Researcher: The target is ribosome-binding factor A from Parcubacteria group, possibly one domain of it: MTQRTDQLNSLLQQTLNEIFIREIEFPRDSLATITRVEVTPDLSWCTVWLSILPISKQGSTLKKVSSQQKKMQHLLNKTLHIRKVPKLKFEIDDTELKSRIIERELEKI
The starting antibody Fv, heavy then light chain, each numbered sequentially: VH: EVQLVESGGGLVQPGGSLRLSCAASGFTLSLNIIHWVRQAPGKGLEWVAATLGDSSDPTYADSVKGRFTISADTSKNTAYLQMNSLRAEDTAVYYCARNDYEAVFNMVYWGQGTLVTVSS VL: DIQMTQSPSSLSASVGDRVTITCRASQSIRYSLAWYQQKPGKAPKLLIYSGSKLYSGVPSRFSGSRSGTDFTLTISSLQPEDFATYYCQQYSDGFTFGQGTKVEIK

Predicted starting complex, target first:
Amino acid sequence: MTQRTDQLNSLLQQTLNEIFIREIEFPRDSLATITRVEVTPDLSWCTVWLSILPISKQGSTLKKVSSQQKKMQHLLNKTLHIRKVPKLKFEIDDTELKSRIIERELEKI
Amino acid sequence: EVQLVESGGGLVQPGGSLRLSCAASGFTLSLNIIHWVRQAPGKGLEWVAATLGDSSDPTYADSVKGRFTISADTSKNTAYLQMNSLRAEDTAVYYCARNDYEAVFNMVYWGQGTLVTVSS
Amino acid sequence: DIQMTQSPSSLSASVGDRVTITCRASQSIRYSLAWYQQKPGKAPKLLIYSGSKLYSGVPSRFSGSRSGTDFTLTISSLQPEDFATYYCQQYSDGFTFGQGTKVEIK
């Protein structure tokens, strides 16, 4: 990963965190947090990875956040002053749950 | 090997209480998602409750909310389903199940089930 | 609440037949759908998750597909060991099962 890509990911994550907190609605009794962003090398796409609670509302919360993509995209475009602003897409980040399982397997060694 | 063994089922009167246990071996309960699923005799599967195995994030089906409590004791590597105010429609075989690395939100490993009968 | 309507409730088929089972969600669940197999007296077994991903170790004759809110489980060539009841389950909001489809081998 290049230094330029790292700087862009950091800028995107910081900006998206601010927009996310201020502007995004969730289903009742659910919460989504941006854990990381991942921009493609050609700057076409930015995947926003979400950690969601509760475990029973993973899909419905992702759906609710994804339905606000145009709103988030608009705010991102207006806030960033860069040549090409990538298109946003949202995915569930299950890495934390998976890493807990992997850490247990490694501890058995 | 991963194993889940349910226990604590039996005959109980309407309005009574019962506590089911799900003893886990071959894995650390606190690192997984644990579910309870029931199946009335001759009927289909019904999800009852889920929690992270450290007792954080408990959630319930509407049919049992307020009457059942899912919990876990990490020192005993065991999950529990406390069932209060039992009704005839709670009669079922109760399974516990857990996820795995591949299918994080799905029920991969299942116990053998324990029968709960609610009858006068 | 998300309701899962599964059809048919039962079917009979011969070894070697192509079998399809359909499950409809009452609202969009994207790809948060799993298929389970249950044999009499046994706990269920995961076949498909995320709508179409085959769980490791499950025979490749099983496949899942999605069209909108309609989900299909297909068994491409029915085997004697496939006699069972099949359940879909949504996990977008809660963990709701369909009512099941009993597959009987002629």
Nothing here is measured: the structures are computed, and each mutation's effect is inferred from how favourably a structure prediction model rates the interface.

Researcher: First, heavy N32Y, in CDR-H1. Asn32 only grazes target Ile101. Up, down, or flat: predicted binding after N32Y?

Modeller: Up, by prediction, so this mutant becomes the current lead. Heavy Tyr32 now rests against Ile101. A broad aromatic ring probably suits that greasy helix residue better than a short polar amide.

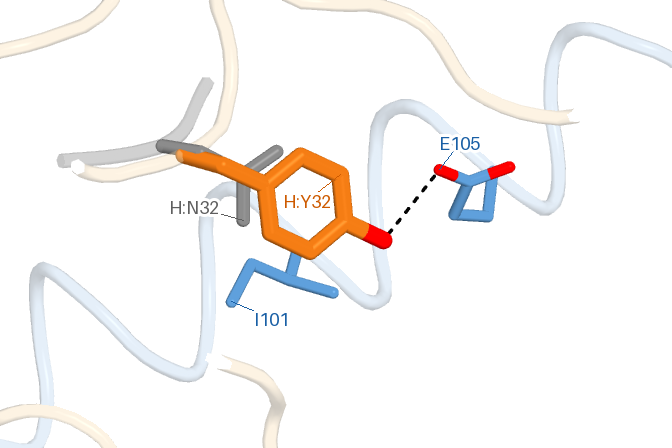
Heavy N32Y, with the old side chain gray, the new one orange and target residues Ile101 and Glu105 blue. Here and below, any dashes link polar atoms that lie close in one sampled model; the discussion ignores those that don't recur across predictions.

Researcher: Next, heavy L31R/light S92F. Heavy Leu31, in CDR-H1, lies against target Arg104. Light Ser92, in CDR-L3, shares backbone hydrogen bonds with Gly59 and Ser60, and its side chain bonds to the backbone of Ser60. Is predicted binding better after L31R/S92F, or not?

Modeller: Better, yes, in the model, and both mutations are carried forward. Heavy Arg31 forms a salt bridge with target Glu107 and touches Arg100 and Arg104. Light Phe92 keeps the backbone bond to Gly59 and covers Gly59, Leu62 and Ile92. The likely gains are opposite charge at one site and added hydrophobic surface at the other, but the pair can't be separated.

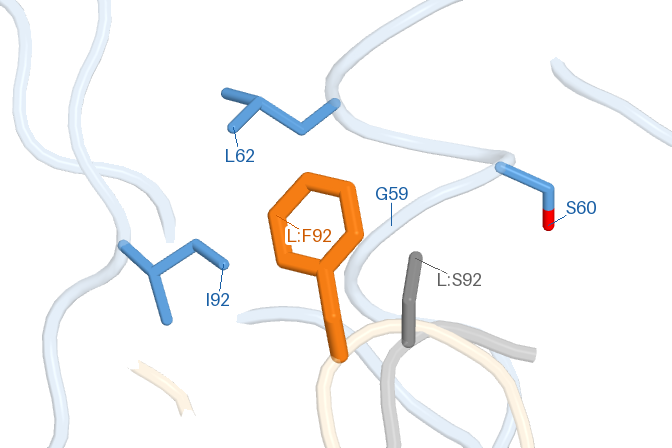
Light S92F, with target residues Gly59, Ser60, Leu62 and Ile92.

Researcher: Now four together: heavy F27L/Y32W with light R30H/D93T. Heavy Phe27 has no steady target contact; heavy Tyr32 covers Ile101 and hydrogen-bonds to Glu105. Light Arg30 touches Leu62 and forms a salt bridge with Glu91. Light Asp93 lies on Gly59 and Ser60 and hydrogen-bonds to Ser60. Does F27L/Y32W/R30H/D93T favour predicted binding or disfavour it?

Modeller: Disfavours it, strongly, according to the model. The current lead stays. The model can't place this mutant reliably against the target, so there are no new contacts to interpret. Nor can the blame be assigned to any one of the four.

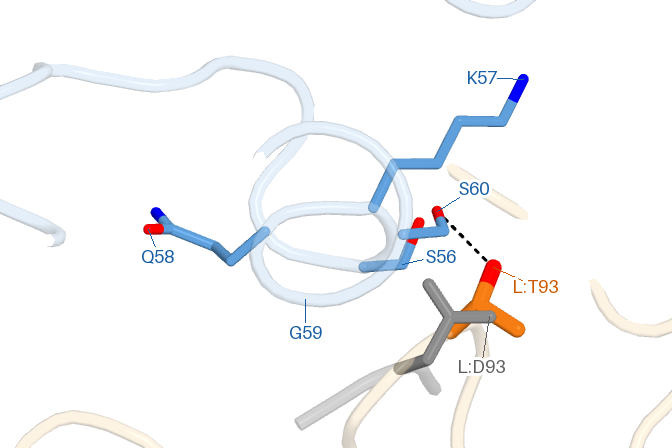
Light D93T, with target residues Ser56, Lys57, Gln58, Gly59 and Ser60.

Researcher: Heavy Y32Q, alone. Tyr32 still has Ile101 and the hydrogen bond to Glu105. Up, down, or flat: predicted binding after Y32Q?

Modeller: Down, and by a large margin in the prediction; the current lead is kept. Heavy Gln32 hardly reaches Ile101, and the bond to Glu105 is gone. With a single mutation the inference is firmer: this spot seems to need the aromatic ring, which glutamine lacks.

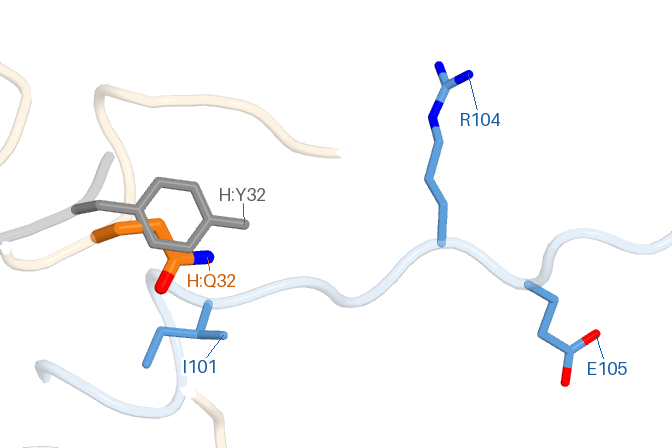
Heavy Y32Q, with target residues Ile101, Arg104 and Glu105.

Researcher: Heavy S30L/Y101Q. Ser30, in CDR-H1, makes a backbone hydrogen bond to target Arg100. Tyr101, in CDR-H3, covers Lys98 and Ile102. Is predicted binding better after S30L/Y101Q, or not?

Modeller: Not. It's predicted to be worse, and the current lead stands. Leu30 has no steady contact, so the bond to Arg100 is lost. Gln101 still touches Lys98, Ile101 and Ile102. A polar side chain may be a poorer match for the two isoleucines, but either mutation could carry the cost.

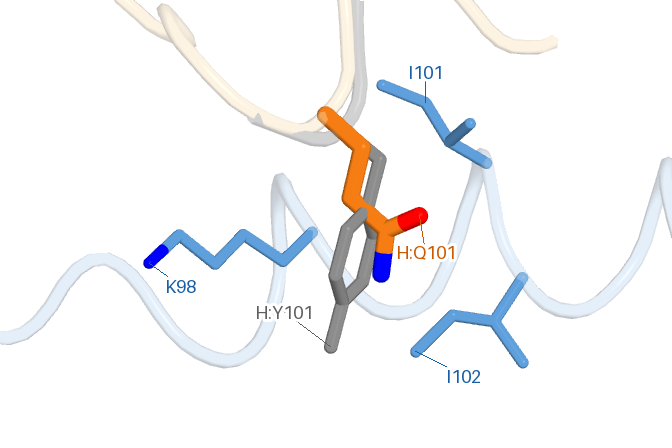
Heavy Y101Q, with target residues Lys98, Ile101 and Ile102.

Researcher: Heavy T28P/D57E. Thr28, in CDR-H1, has no steady contact. Asp57, in CDR-H2, lies against target Leu53 and Pro54. Does T28P/D57E favour predicted binding or disfavour it?

Modeller: Neither, it seems; the prediction is about level, and the current lead isn't replaced. Pro28 picks up Arg104, while Glu57 touches the same two residues as Asp57. Keeping the acidic charge probably makes D57E a mild change.

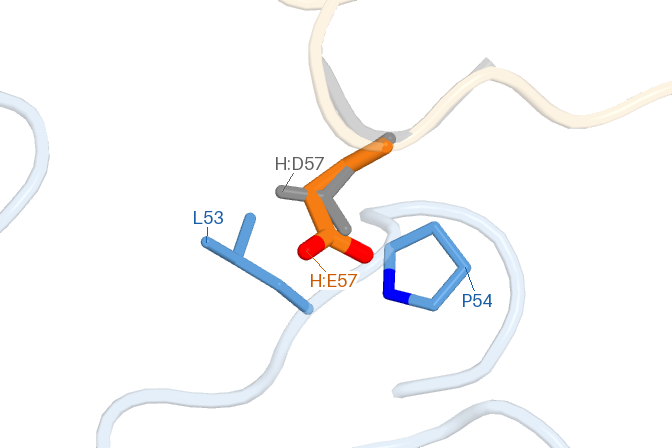
Heavy D57E, with target residues Leu53 and Pro54.

Researcher: Heavy F27Y/T28N/D54E/T59I. Phe27 and Thr28 have no steady contacts. In CDR-H2, Asp54 forms a salt bridge with target Arg100, and Thr59 touches and hydrogen-bonds to Ser56. Up, down, or flat: predicted binding after F27Y/T28N/D54E/T59I?

Modeller: Down, far down in the model's estimate, with no change to the current lead. Tyr27 remains without a contact, and Asn28 touches Arg104. Glu54 loses the salt bridge. Ile59 covers Pro54, Ile55 and Ser56 but can't hydrogen-bond through its side chain. Two polar links vanish together, which may matter, though four mutations blur the cause.

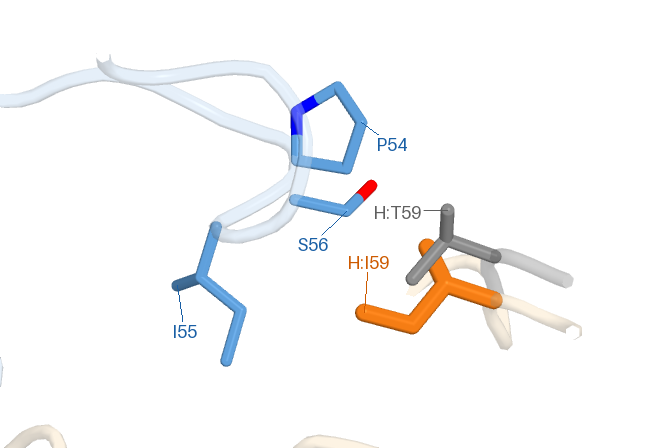
Heavy T59I, with target residues Pro54, Ile55 and Ser56.

Researcher: Heavy S30Y/A50V/D54E/T59D. Ser30 has its backbone bond to Arg100, Ala50 only brushes Ile55, Asp54 has the Arg100 salt bridge, and Thr59 its hydrogen bond to Ser56. Is predicted binding better after S30Y/A50V/D54E/T59D, or not?

Modeller: Not better; unchanged, as far as the model can tell. The current lead remains. Tyr30 keeps the backbone bond, Val50 just brushes Ile55 and Ser56, and Asp59 still hydrogen-bonds to Ser56. Glu54 again loses its salt bridge, so that loss doesn't always come with a predicted drop. Something else in the group may offset it.

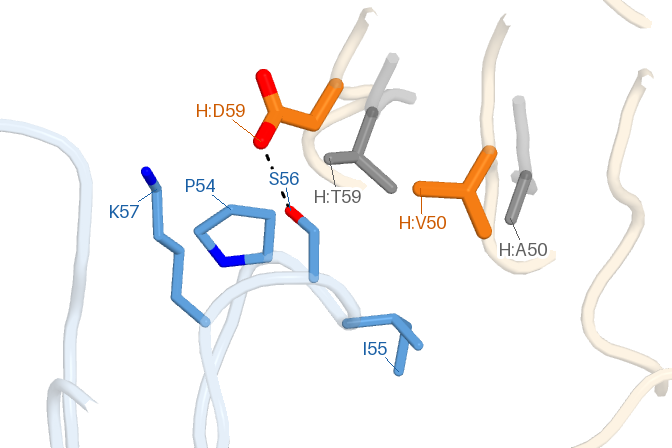
Heavy T59D and A50V, with target residues Pro54, Ile55, Ser56 and Lys57.

Researcher: Light G94K, alone. Gly94, in CDR-L3, pairs backbone to backbone with target Ser56. Does G94K favour predicted binding or disfavour it?

Modeller: Neither, it seems, from the prediction, and the current lead holds. Light Lys94 keeps the same backbone pairing. That bond doesn't depend on the side chain, which probably explains the tolerance.

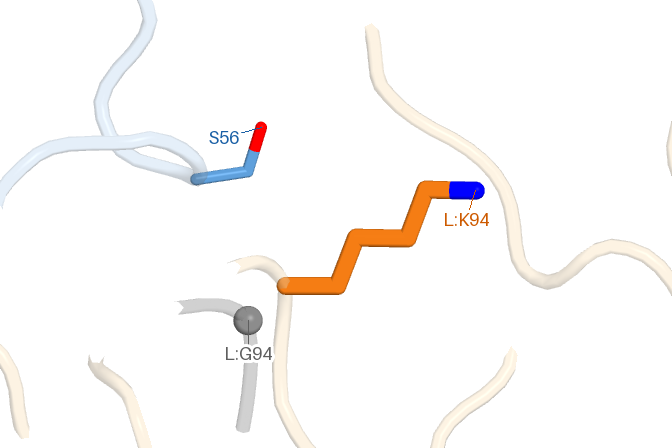
Light G94K, with target residue Ser56.

Researcher: Heavy I33V/F105Y with light R30D/S32Y. Heavy Ile33, in CDR-H1, touches target Ile55 and Leu97. Heavy Phe105, in CDR-H3, covers Ile55, Gln58, Asp94 and Leu97. Light Arg30, in CDR-L1, has Leu62 and the salt bridge with Glu91; light Ser32 has no steady contact. Up, down, or flat: predicted binding after I33V/F105Y/R30D/S32Y?

Modeller: Up, the model predicts, and all four mutations join the current lead. Heavy Tyr105 keeps every Phe105 contact and adds a hydrogen bond to Gln58. Light Tyr32 now covers Gly59 and Ile92. Heavy Val33 keeps only Ile55, and light Asp30 touches nothing steadily. The two tyrosines look like the probable contributors, but the group doesn't prove it.

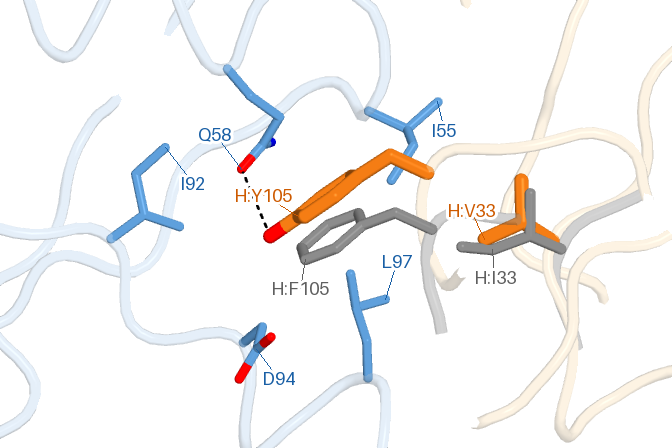
Heavy F105Y and I33V, with target residues Ile55, Gln58, Ile92, Asp94 and Leu97.

Researcher: Light Y32V/G94S. Tyr32 covers Gly59 and Ile92; Gly94 has its backbone pairing with Ser56. Is predicted binding better after Y32V/G94S, or not?

Modeller: Not. It's worse in the prediction, so the current lead stays. Light Ser94 keeps its pairing, but Val32 has no steady contact. Valine is probably too small to replace the ring, though the mutations came together.

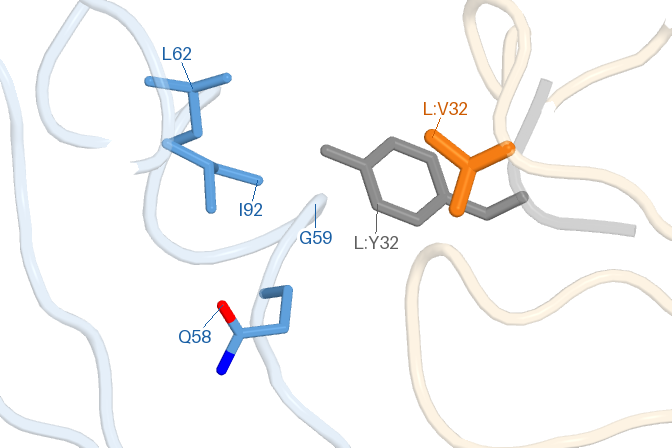
Light Y32V, with target residues Gln58, Gly59, Leu62 and Ile92.

Researcher: Heavy N99D/light F92L. Heavy Asn99, in CDR-H3, barely meets Ile101. Light Phe92 has backbone pairings with Gly59 and Ser60 and covers both, plus Lys63. Does N99D/F92L favour predicted binding or disfavour it?

Modeller: Disfavours it, by a wide predicted margin; the current lead is untouched. Heavy Asp99 meets Ile101 no better. Light Leu92 keeps Gly59 but loses Ser60 and Lys63. Elsewhere, the salt bridges from heavy Arg31 to Glu107 and light Asp93 to Lys57 disappear. Leucine's smaller, non-aromatic side chain may be part of the reason, but N99D isn't excluded.

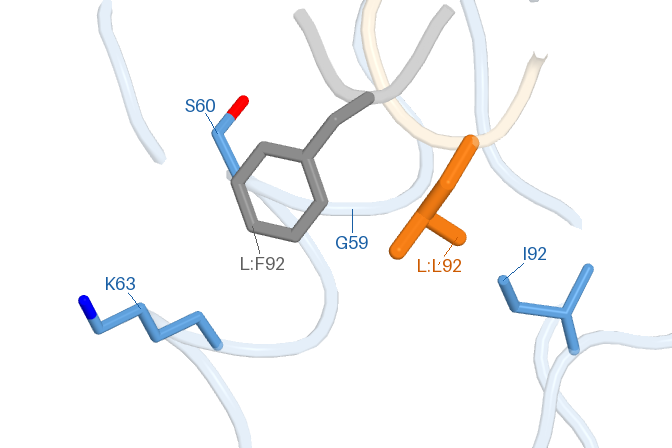
Light F92L, with target residues Gly59, Ser60, Lys63 and Ile92.

Researcher: Light F92W/G94S. Phe92 has the Gly59, Ser60 and Lys63 contacts, and Gly94 the Ser56 pairing. Up, down, or flat: predicted binding after F92W/G94S?

Modeller: Down, in the model's view, and the current lead continues. Light Trp92 touches Gly59 and Leu62 but loses Ser60 and Lys63, while Ser94 keeps its pairing. Tryptophan's extra bulk may fit less well here, with G94S as a possible accomplice.

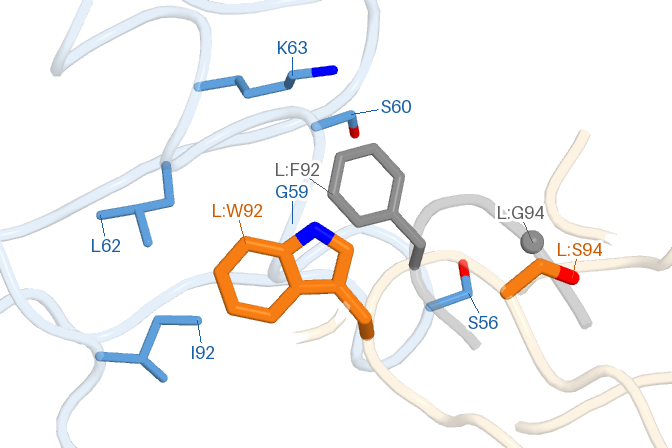
Light F92W and G94S, with target residues Ser56, Gly59, Ser60, Leu62, Lys63 and Ile92.

Researcher: Heavy D54E/light Y32V. Heavy Asp54 has the Arg100 salt bridge; light Tyr32 covers Gly59 and Ile92. Is predicted binding better after D54E/Y32V, or not?

Modeller: Not. The prediction is worse, and the current lead survives. Heavy Glu54 and light Val32 both end up without steady contacts. Losing a charge pair and an aromatic contact together plausibly costs binding, but the shares are unknown.

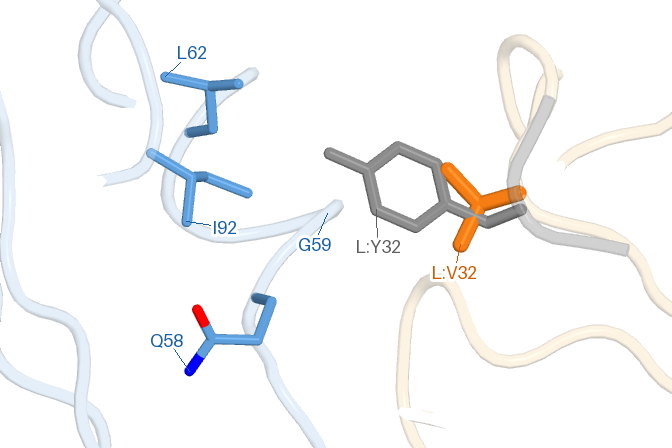
Light Y32V, in the mutant that also carries heavy D54E, with target residues Gln58, Gly59, Leu62 and Ile92.

Researcher: Heavy Y105R, alone. Tyr105 covers Ile55, Gln58, Asp94 and Leu97 and hydrogen-bonds to Gln58. Does Y105R favour predicted binding or disfavour it?

Modeller: Disfavours it, the model suggests, so the current lead stays as it is. Heavy Arg105 keeps the Gln58 bond and gains a salt bridge with Asp94, but loses Ile55. The new charge pair apparently doesn't make up for the lost aromatic surface.

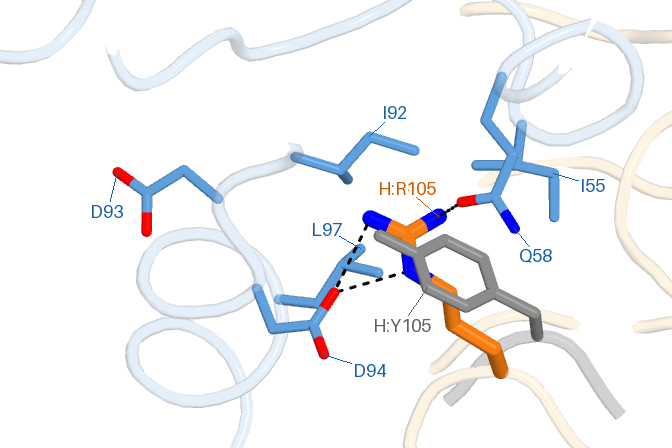
Heavy Y105R, with target residues Ile55, Gln58, Ile92, Asp93, Asp94 and Leu97.

Researcher: Which design finishes best, and what does it carry?

Modeller: The mutant with heavy L31R/N32Y/I33V/F105Y and light R30D/S32Y/S92F, predicted to be far better than the start: VH: EVQLVESGGGLVQPGGSLRLSCAASGFTLSRYVIHWVRQAPGKGLEWVAATLGDSSDPTYADSVKGRFTISADTSKNTAYLQMNSLRAEDTAVYYCARNDYEAVYNMVYWGQGTLVTVSS VL: DIQMTQSPSSLSASVGDRVTITCRASQSIDYYLAWYQQKPGKAPKLLIYSGSKLYSGVPSRFSGSRSGTDFTLTISSLQPEDFATYYCQQYFDGFTFGQGTKVEIK

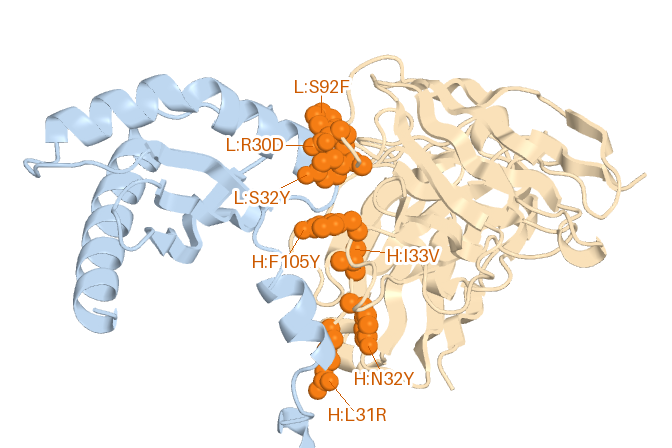
The whole final complex, target pale blue and binder pale orange, with side chains that differ from the start as orange spheres.

Researcher: What does this target want from a binder?

Modeller: The predictions favour aromatic side chains at a few key positions. Heavy Tyr32 on Ile101 has the clearest support, since glutamine alone is far worse there. Heavy 105 wants tyrosine over Ile55, Gln58 and Leu97; arginine alone is worse, even with its salt bridge.

On the light chain, Phe92 and Tyr32 cover the stretch around Gly59. Leucine and tryptophan at 92, and valine at 32 twice, all come with predicted losses, though always beside another mutation. Heavy Tyr101 also looks worth keeping, with the same doubt.

Charge helps where it finds a partner: heavy Arg31 with Glu107 is promising, though it arrived alongside light Phe92. Heavy Asp54 pairs with Arg100, and glutamate loses that bridge every time, yet the outcomes range from flat to far worse, so its value stays open. At heavy 59, a side chain that can hydrogen-bond to Ser56 seems the safer choice.

Light 94 is forgiving, because its backbone does the work. What to avoid, then, is trading a well-placed ring for something small or merely polar, or counting on a new charge to pay for it.